# Antibody Fv variants against ferredoxin

The binder covered a ferredoxin surface of helices and loops, where exposed tyrosine and tryptophan rings lay among charged side chains. None of these binders was made or assayed, and all structures and binding effects were computed.

Target sequence: MSVKLQPNMMQNAYDIKICEDYWAYDNESYYIAHVETVCEKYKISPQLLFETIGECFAYLDDVRCEYCGYVCPLQIPADIPYMRSKDSWCCEVCEHAVWREHNHR

Starting Fv: VH: QVQLVQSGAEVKKPGASVKVSCKASGYDITEKRINWMRQAPGQGLEWMGWISAKKGEEKYADKFQGRVTFTLDTSISTAYMELSRLRSDDTAVYYCARSHFNDYGFYYWGQGTLVTVSS VL: DVVMTQSPLSLPVTLGQPASISCRSSQSLLEHPPRKDLHWYLQKPGQSPQLLIYKVSHRASGVPDRFSGSGSGTDFTLKISRVEAEDVGVYYCMQDLYSPYTFGQGTKLEIK

Backbone model:
């Protein structure tokens, strides 16, 4: 599985299944229809859906920061093909550090 | 420090080909894409495409598809752009460039190579 | 192709006065979450382009703080709070979200 999930310790098995179904999106179908399908399956509002998935840390462990090796966090499923299309990736912490060294000539 | 140094100016006749070199120093040329742009005299910048050694891929803007080829000689840290079937409107300064981080714009630029196609 | 449209194309400015350059994309560059693949370059006379602003609003190394960028979706703006003589040149916006990468037509800034 290309996406890894780390649920909040307060999330129950039901919430974890919602997260799993949300992140099982294939990026080929209409995104809003996918959201509606998950909401209908679990009888929840979109607000509750996004609150639930927001408590679950989603990431790629096969895309790593080129400097520190940190895993690649995801906000939406469309981030998956976007991040995988890159030759490399630099996390925010390393970006700041590298720019500081460059400026400090 | 990262530096991109391009080959010298060229004068070509219509129908000929030109091959511009871009020698990279200060990093391993296989780590980042090399992008190619051109700028006709008094005109704006135009992206031509990129080459990625890491992905084993090239991308060409549709306008240049079939006329431009990007290659890389990693043994001498040099990228090449070859444009064939030259026309007078291919007269331009050609640039190689790379980003500092991927998708953060082009921070490092070559000095440019003027190619003049005279009729 | 995403068309990037700059305005104005010619910008005469009095030294010390502010300047503002607009860049409009034919497709939204702000997706969900925001992808900020919009950059600004300055090409001084006789030089290669130089990166000025990356990711809409971040100044590249060595760029003075009188330069700022903003915008979202299809509308982006570069501002210079006080124009200096060294700011003369042609400003380009560029998007690298969609292939082919595309530049605006350029805005020539001159001191009047």

Numbering ran sequentially along each chain rather than by an antibody scheme. Binder residues are marked heavy-chain or light-chain, and all others belong to ferredoxin. Each trial was compared with the parent sequence, the best design up to that point.

Trial 1. Heavy-chain aspartate 103 to threonine and tyrosine 107 to methionine accompanied light-chain arginine 35 to leucine. The aspartate had paired with Lys86, the tyrosine had contacted Trp99 and His102, and the arginine had engaged Ala78, Asp79 and Tyr82. As a result of these mutations, predicted affinity fell. No reliable pose emerged; removing salt bridges may have contributed.

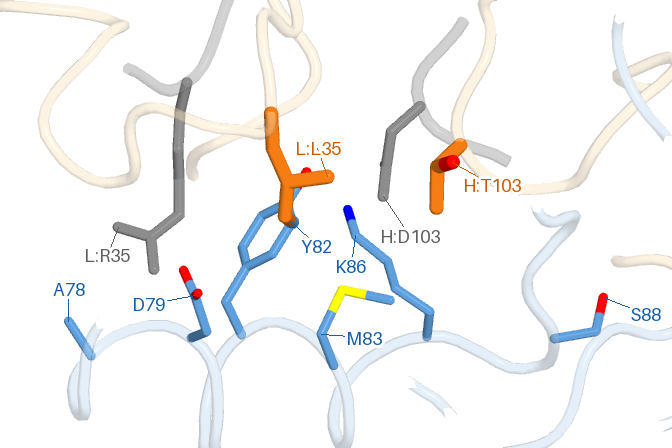
Light-chain arginine 35 to leucine and heavy-chain aspartate 103 to threonine near Asp79, Tyr82 and Lys86, with old side chains gray, new ones orange and target residues blue. These views use one predicted model apiece and draw its polar contacts as dashes; a bond that most other predictions lack is treated as absent in the text.

Trial 2. Light-chain proline 33 to arginine replaced a CDR-L1 residue that only grazed Gln75, Ile76 and Asp79. The prediction pointed to a gain in affinity, and the mutation was kept. Arginine hydrogen-bonded to Gln75, lay against Ile76 and formed a salt bridge with Asp79, suggesting that its reach and charge suited this patch.

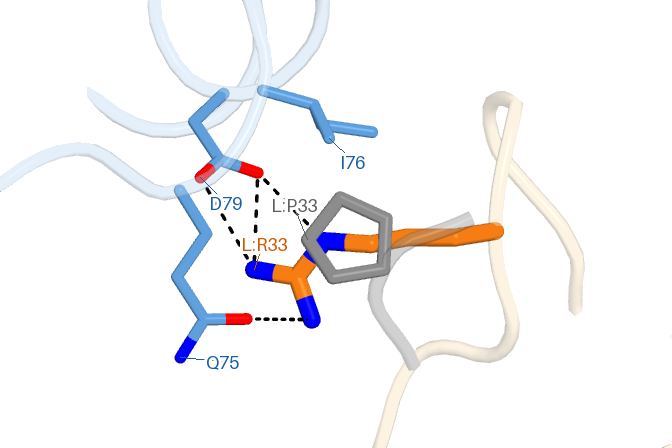
Light-chain proline 33 to arginine near Gln75, Ile76 and Asp79, with the old binder overlaid on the new pose.

Trial 3. Light-chain leucine 97 to valine shortened a CDR-L3 side chain resting on Tyr82. Modelled affinity decreased sharply relative to the parent sequence. The variant could not be placed confidently, perhaps because valine fell short of the ring.

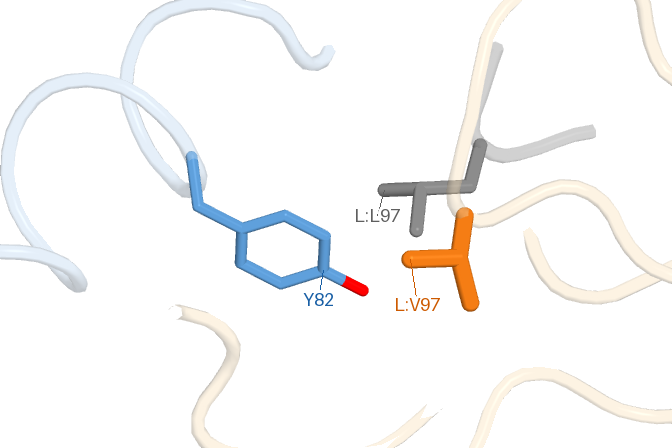
Light-chain leucine 97 to valine beside Tyr82.

Trial 4. Heavy-chain asparagine 102 to glycine removed a CDR-H3 side chain that contacted Trp89 and Cys90. With this mutation, predicted affinity rose, and glycine was carried forward. Its backbone hydrogen-bonded to Glu66 and Ser88, plausibly because a small, flexible residue let the loop settle closer.

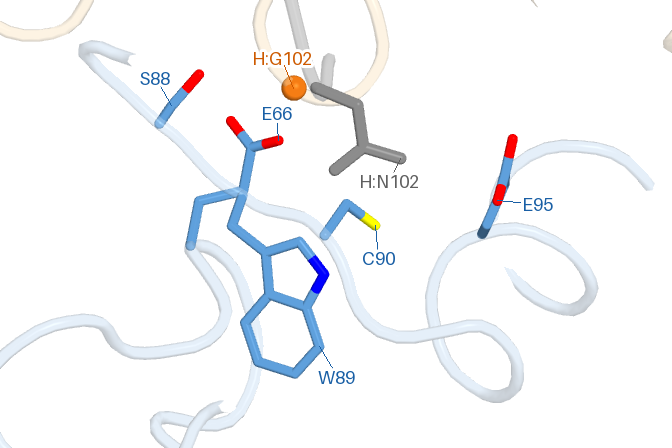
Heavy-chain asparagine 102 to glycine among Glu66, Ser88, Trp89 and Cys90.

Trial 5. Light-chain histidine 58 to lysine altered a CDR-L2 residue that scarcely reached Glu95. The prediction suggested no real difference in affinity, so the parent sequence stood. Lysine formed a salt bridge with Glu95, its benefit possibly offset by the cost of shedding water.

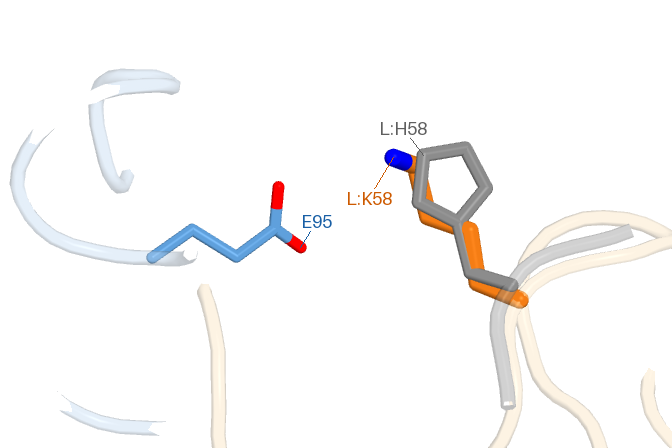
Light-chain histidine 58 to lysine beside Glu95.

Trial 6. Light-chain arginine 33 to histidine exchanged the partner of Gln75, Ile76 and Asp79. Computed affinity dropped far below that of the parent sequence. Histidine merely brushed Gln75 and Asp79, probably because it was shorter and largely uncharged.

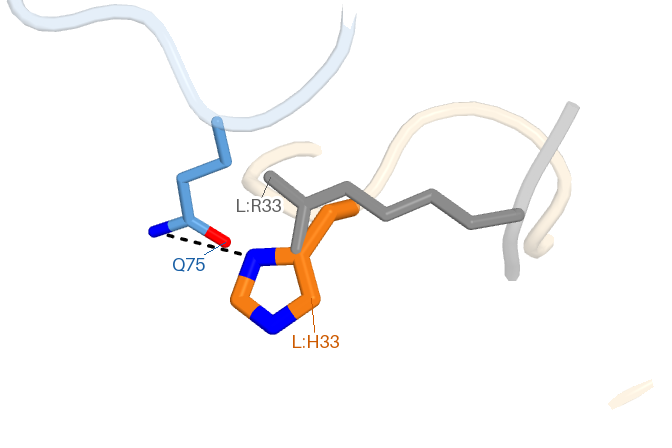
Light-chain arginine 33 to histidine near Gln75, with the old binder overlaid on the new pose.

Trial 7. Heavy-chain glycine 102 to valine and aspartate 103 to glutamate joined light-chain arginine 33 to glycine. The heavy-chain pair had contacted Glu66, Lys86, Asp87 and Ser88, and the arginine Gln75, Ile76 and Asp79. Together the mutations caused a large loss of predicted affinity. No dependable pose remained; loop crowding and the missing arginine were both plausible causes.

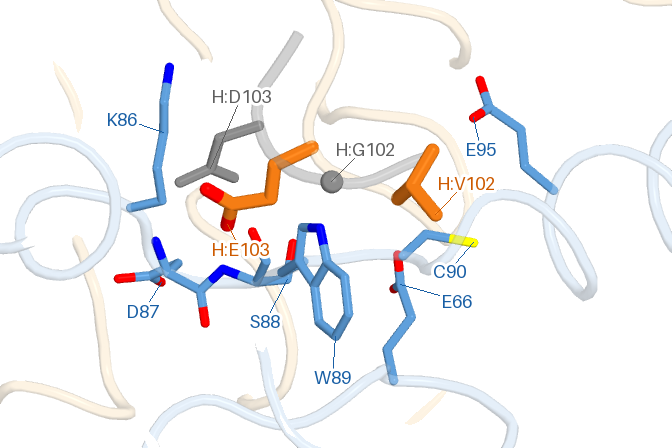
Heavy-chain glycine 102 to valine and aspartate 103 to glutamate, overlaid on the earlier pose near Glu66, Lys86, Asp87 and Ser88.

Trial 8. Light-chain arginine 35 to phenylalanine replaced a residue that bonded to the Ala78 backbone, paired with Asp79 and leaned on Tyr82. The prediction indicated a loss in affinity. Phenylalanine held no stable contact, suggesting that a ring could not substitute for the polar interactions.

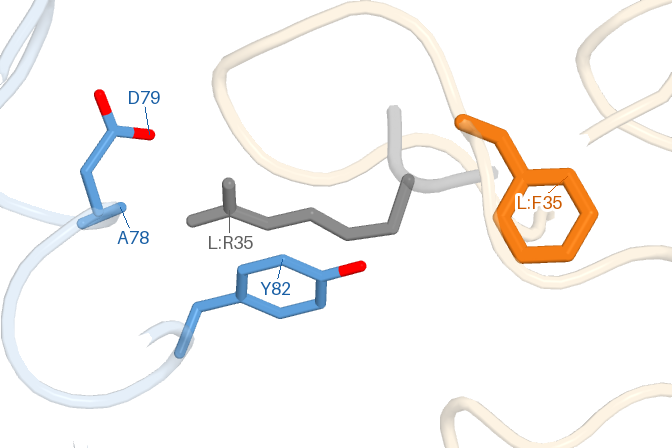
Light-chain arginine 35 to phenylalanine near Ala78, Asp79 and Tyr82.

Trial 9. Heavy-chain arginine 33 to aspartate reversed the charge of a CDR-H1 residue that engaged Asp87 and the Ser85 backbone. Predicted affinity decreased greatly against the parent sequence. The pose became uncertain, plausibly through repulsion from Asp87.

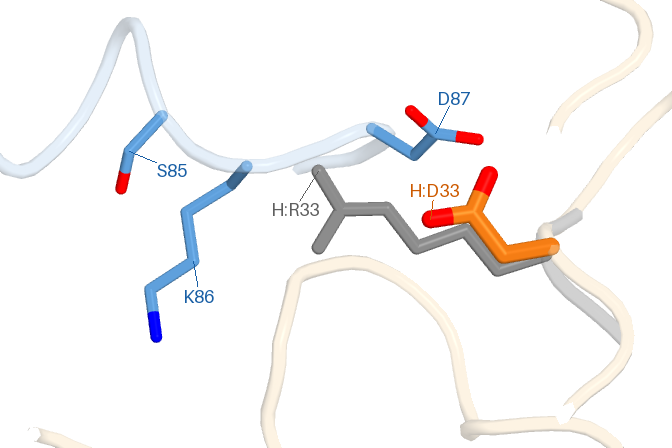
Heavy-chain arginine 33 to aspartate, overlaid on the earlier pose near Ser85, Lys86 and Asp87.

Trial 10. Heavy-chain phenylalanine 101 to proline came with light-chain tyrosine 54 to proline and arginine 59 to lysine. The phenylalanine had touched Tyr67, Cys90, Glu95, Val98 and Trp99, the framework tyrosine Glu95, and the arginine Trp99. As a result of the mutations, predicted affinity increased, and all three were kept. Heavy-chain Pro101 retained the packing except at Tyr67, which heavy-chain His100 now hydrogen-bonded. Light-chain Pro54 met Trp99, while light-chain Lys59 only skimmed the target. The fit around Trp99 may have improved, but no mutation could be credited alone.

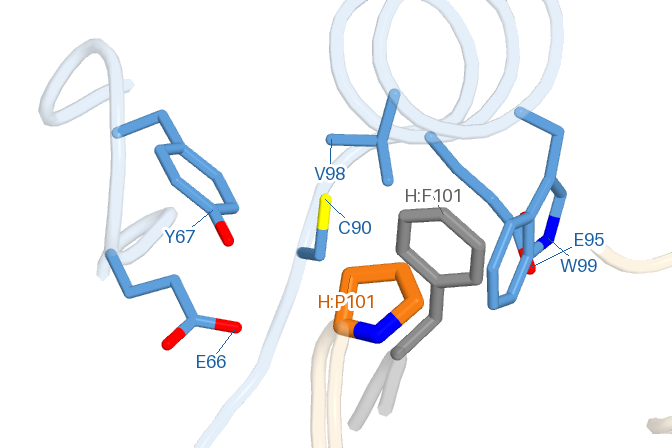
Heavy-chain phenylalanine 101 to proline among Tyr67, Cys90, Glu95, Val98 and Trp99.

Trial 11. Heavy-chain lysine 32 to arginine altered a CDR-H1 residue that paired with Glu66 and hydrogen-bonded to Ser88. The prediction pointed to lower affinity. Arginine kept the salt bridge but lost Ser88, so its broader tip perhaps fitted less well.

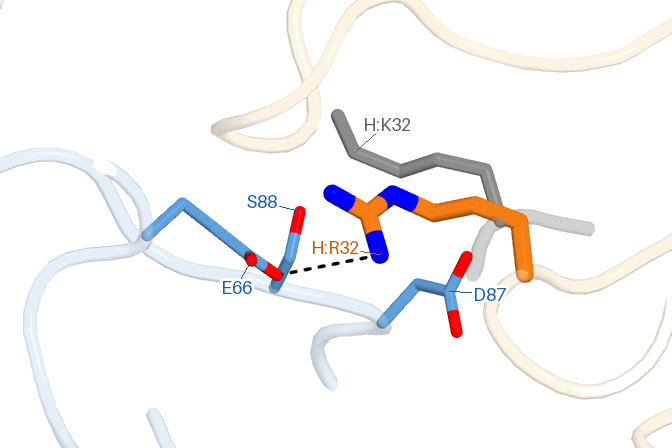
Heavy-chain lysine 32 to arginine near Glu66, Asp87 and Ser88.

Trial 12. Heavy-chain lysine 32 to phenylalanine changed the same partner of Glu66 and Ser88. Modelled affinity fell steeply relative to the parent sequence. No credible pose was found, presumably because the ring offered neither charge nor a hydrogen-bond donor.

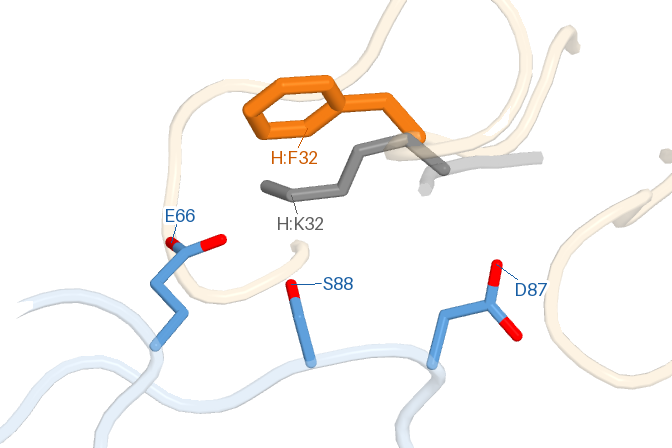
Heavy-chain lysine 32 to phenylalanine near Glu66, Asp87 and Ser88.

Trial 13. Heavy-chain tyrosine 107 to valine replaced a CDR-H3 ring lying against Trp99. With this mutation, predicted affinity declined. Valine made no lasting contact and was probably too short to reach the indole.

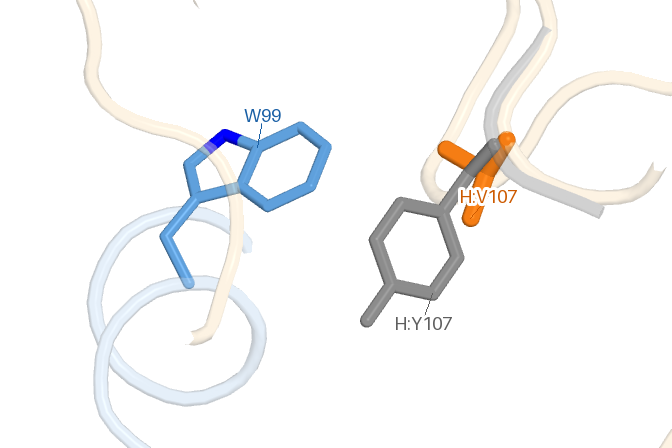
Heavy-chain tyrosine 107 to valine beside Trp99.

Trial 14. Heavy-chain serine 52 to histidine enlarged a CDR-H2 residue at the fringe of Asp87. The prediction showed little change in affinity, and serine stayed. Histidine remained peripheral. Asp87 gained a salt bridge with heavy-chain Lys32 and lost those with heavy-chain Arg33 and heavy-chain Lys54, changes that may have roughly balanced.

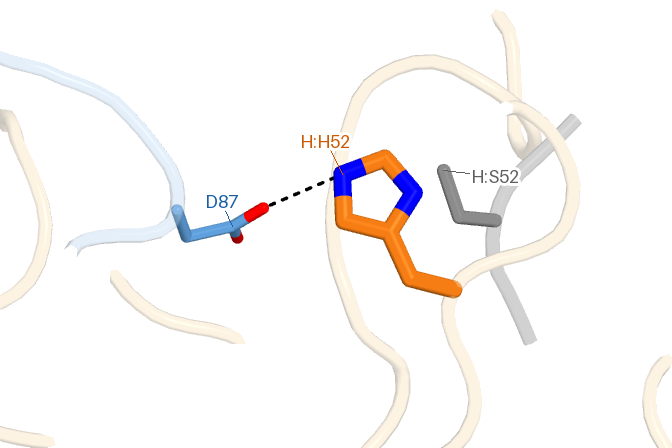
Heavy-chain serine 52 to histidine beside Asp87.

Trial 15. Light-chain glutamate 31 to methionine changed a CDR-L1 residue resting against Tyr82. Computed affinity about matched that of the parent sequence, which was retained. Methionine made the same contact, suggesting that charge mattered little here.

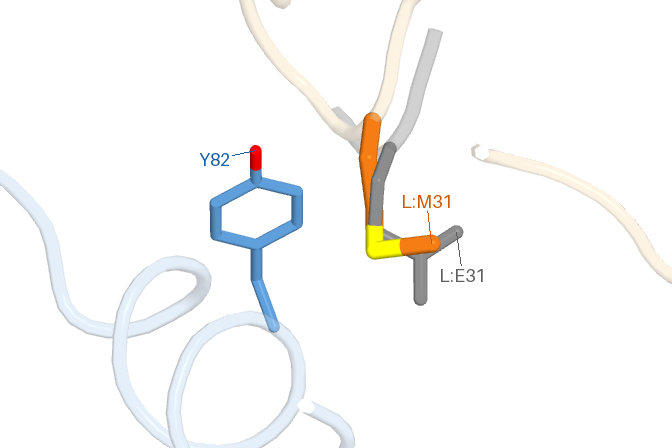
Light-chain glutamate 31 to methionine beside Tyr82.

Trial 16. Light-chain arginine 33 to histidine recurred in the newer parent sequence, where arginine still engaged Gln75, Ile76 and Asp79. As a result, predicted affinity weakened. Histidine touched Gln75 and Ile76, but packing apparently could not replace the hydrogen bond and salt bridge.

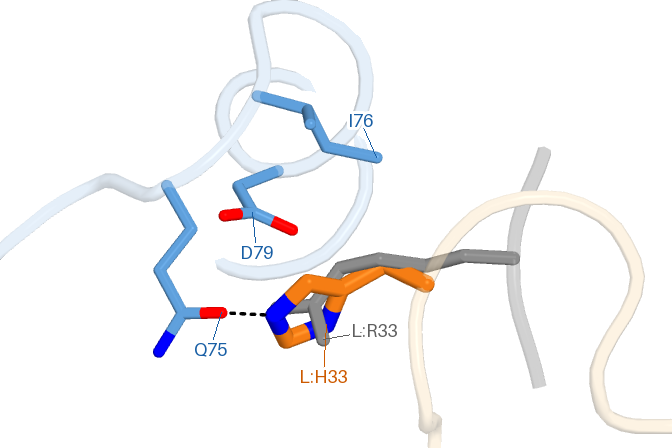
Light-chain arginine 33 to histidine near Gln75, Ile76 and Asp79.

Trial 17. Light-chain alanine 60 to aspartate, serine 61 to arginine and leucine 97 to arginine were combined. The alanine had touched Trp99, the serine His102 and the backbone of Val98 and Trp99, and the leucine Tyr82. The prediction indicated a large loss in affinity. The pose shifted, and although the arginines still met His102 and Tyr82, the backbone bonds disappeared and aspartate hardly reached Trp99. Charged replacements may have suited this snug region poorly, though none was tested alone.

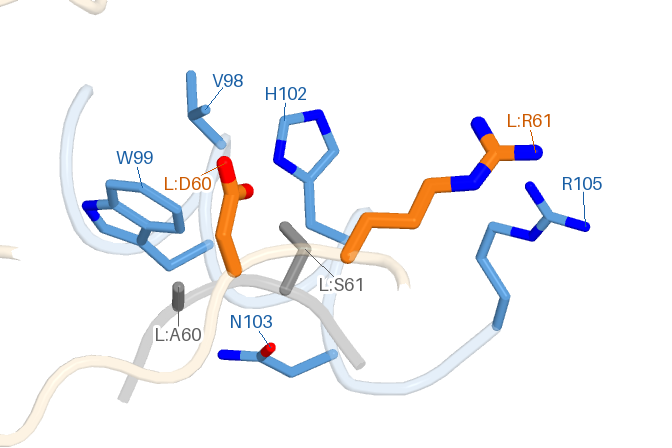
Light-chain serine 61 to arginine and alanine 60 to aspartate near Val98, Trp99, His102 and Asn103.

Trial 18. Heavy-chain glycine 102 to leucine accompanied light-chain arginine 33 to tyrosine and histidine 58 to alanine. The glycine had bonded to Glu66 and Ser88, the arginine had engaged Gln75, Ile76 and Asp79, and the histidine had grazed Glu95. Modelled affinity was far lower than in the parent sequence. Leucine lay against Cys90, Glu95, Val98 and Trp99, tyrosine against Gln75, and alanine against Trp99. This packing seemingly failed to repay the combined loss of polar bonds.

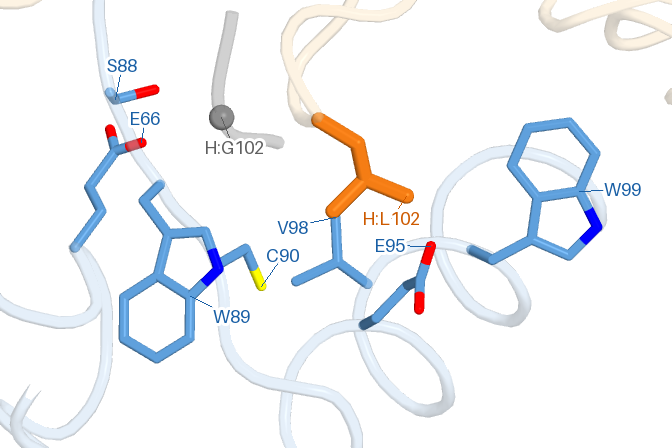
Heavy-chain glycine 102 to leucine among Glu66, Ser88, Cys90, Glu95, Val98 and Trp99.

The best design was that of trial 10. It carried heavy-chain phenylalanine 101 to proline and asparagine 102 to glycine, with light-chain proline 33 to arginine, tyrosine 54 to proline and arginine 59 to lysine. Its predicted binding was far better than that of the starting Fv, and its interface was modelled with moderate confidence.

Final Fv: VH: QVQLVQSGAEVKKPGASVKVSCKASGYDITEKRINWMRQAPGQGLEWMGWISAKKGEEKYADKFQGRVTFTLDTSISTAYMELSRLRSDDTAVYYCARSHPGDYGFYYWGQGTLVTVSS VL: DVVMTQSPLSLPVTLGQPASISCRSSQSLLEHRPRKDLHWYLQKPGQSPQLLIPKVSHKASGVPDRFSGSGSGTDFTLKISRVEAEDVGVYYCMQDLYSPYTFGQGTKLEIK

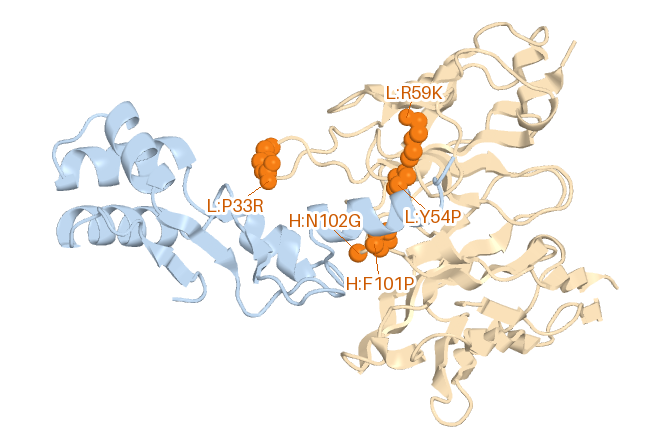
The final complex, with ferredoxin pale blue, the binder pale orange and side chains differing from the start as orange spheres.

Overall, the predictions favored particular basic side chains opposite the target's acids: heavy-chain Lys32 at Glu66, heavy-chain Arg33 at Asp87, and light-chain arginines 33 and 35 at Asp79. They also favored side chains long enough to cover the exposed rings, namely light-chain Leu97 on Tyr82 and heavy-chain Tyr107 on Trp99. Glycine was preferred at heavy-chain position 102, while support for compact residues near Trp99, at heavy-chain 101 and light-chain 54, 60 and 61, came only from combined mutations. The changes to avoid were neutralizing or reversing the key positive charges, enlarging heavy-chain Lys32, shortening the ring partners and giving heavy-chain Gly102 a bulky side chain.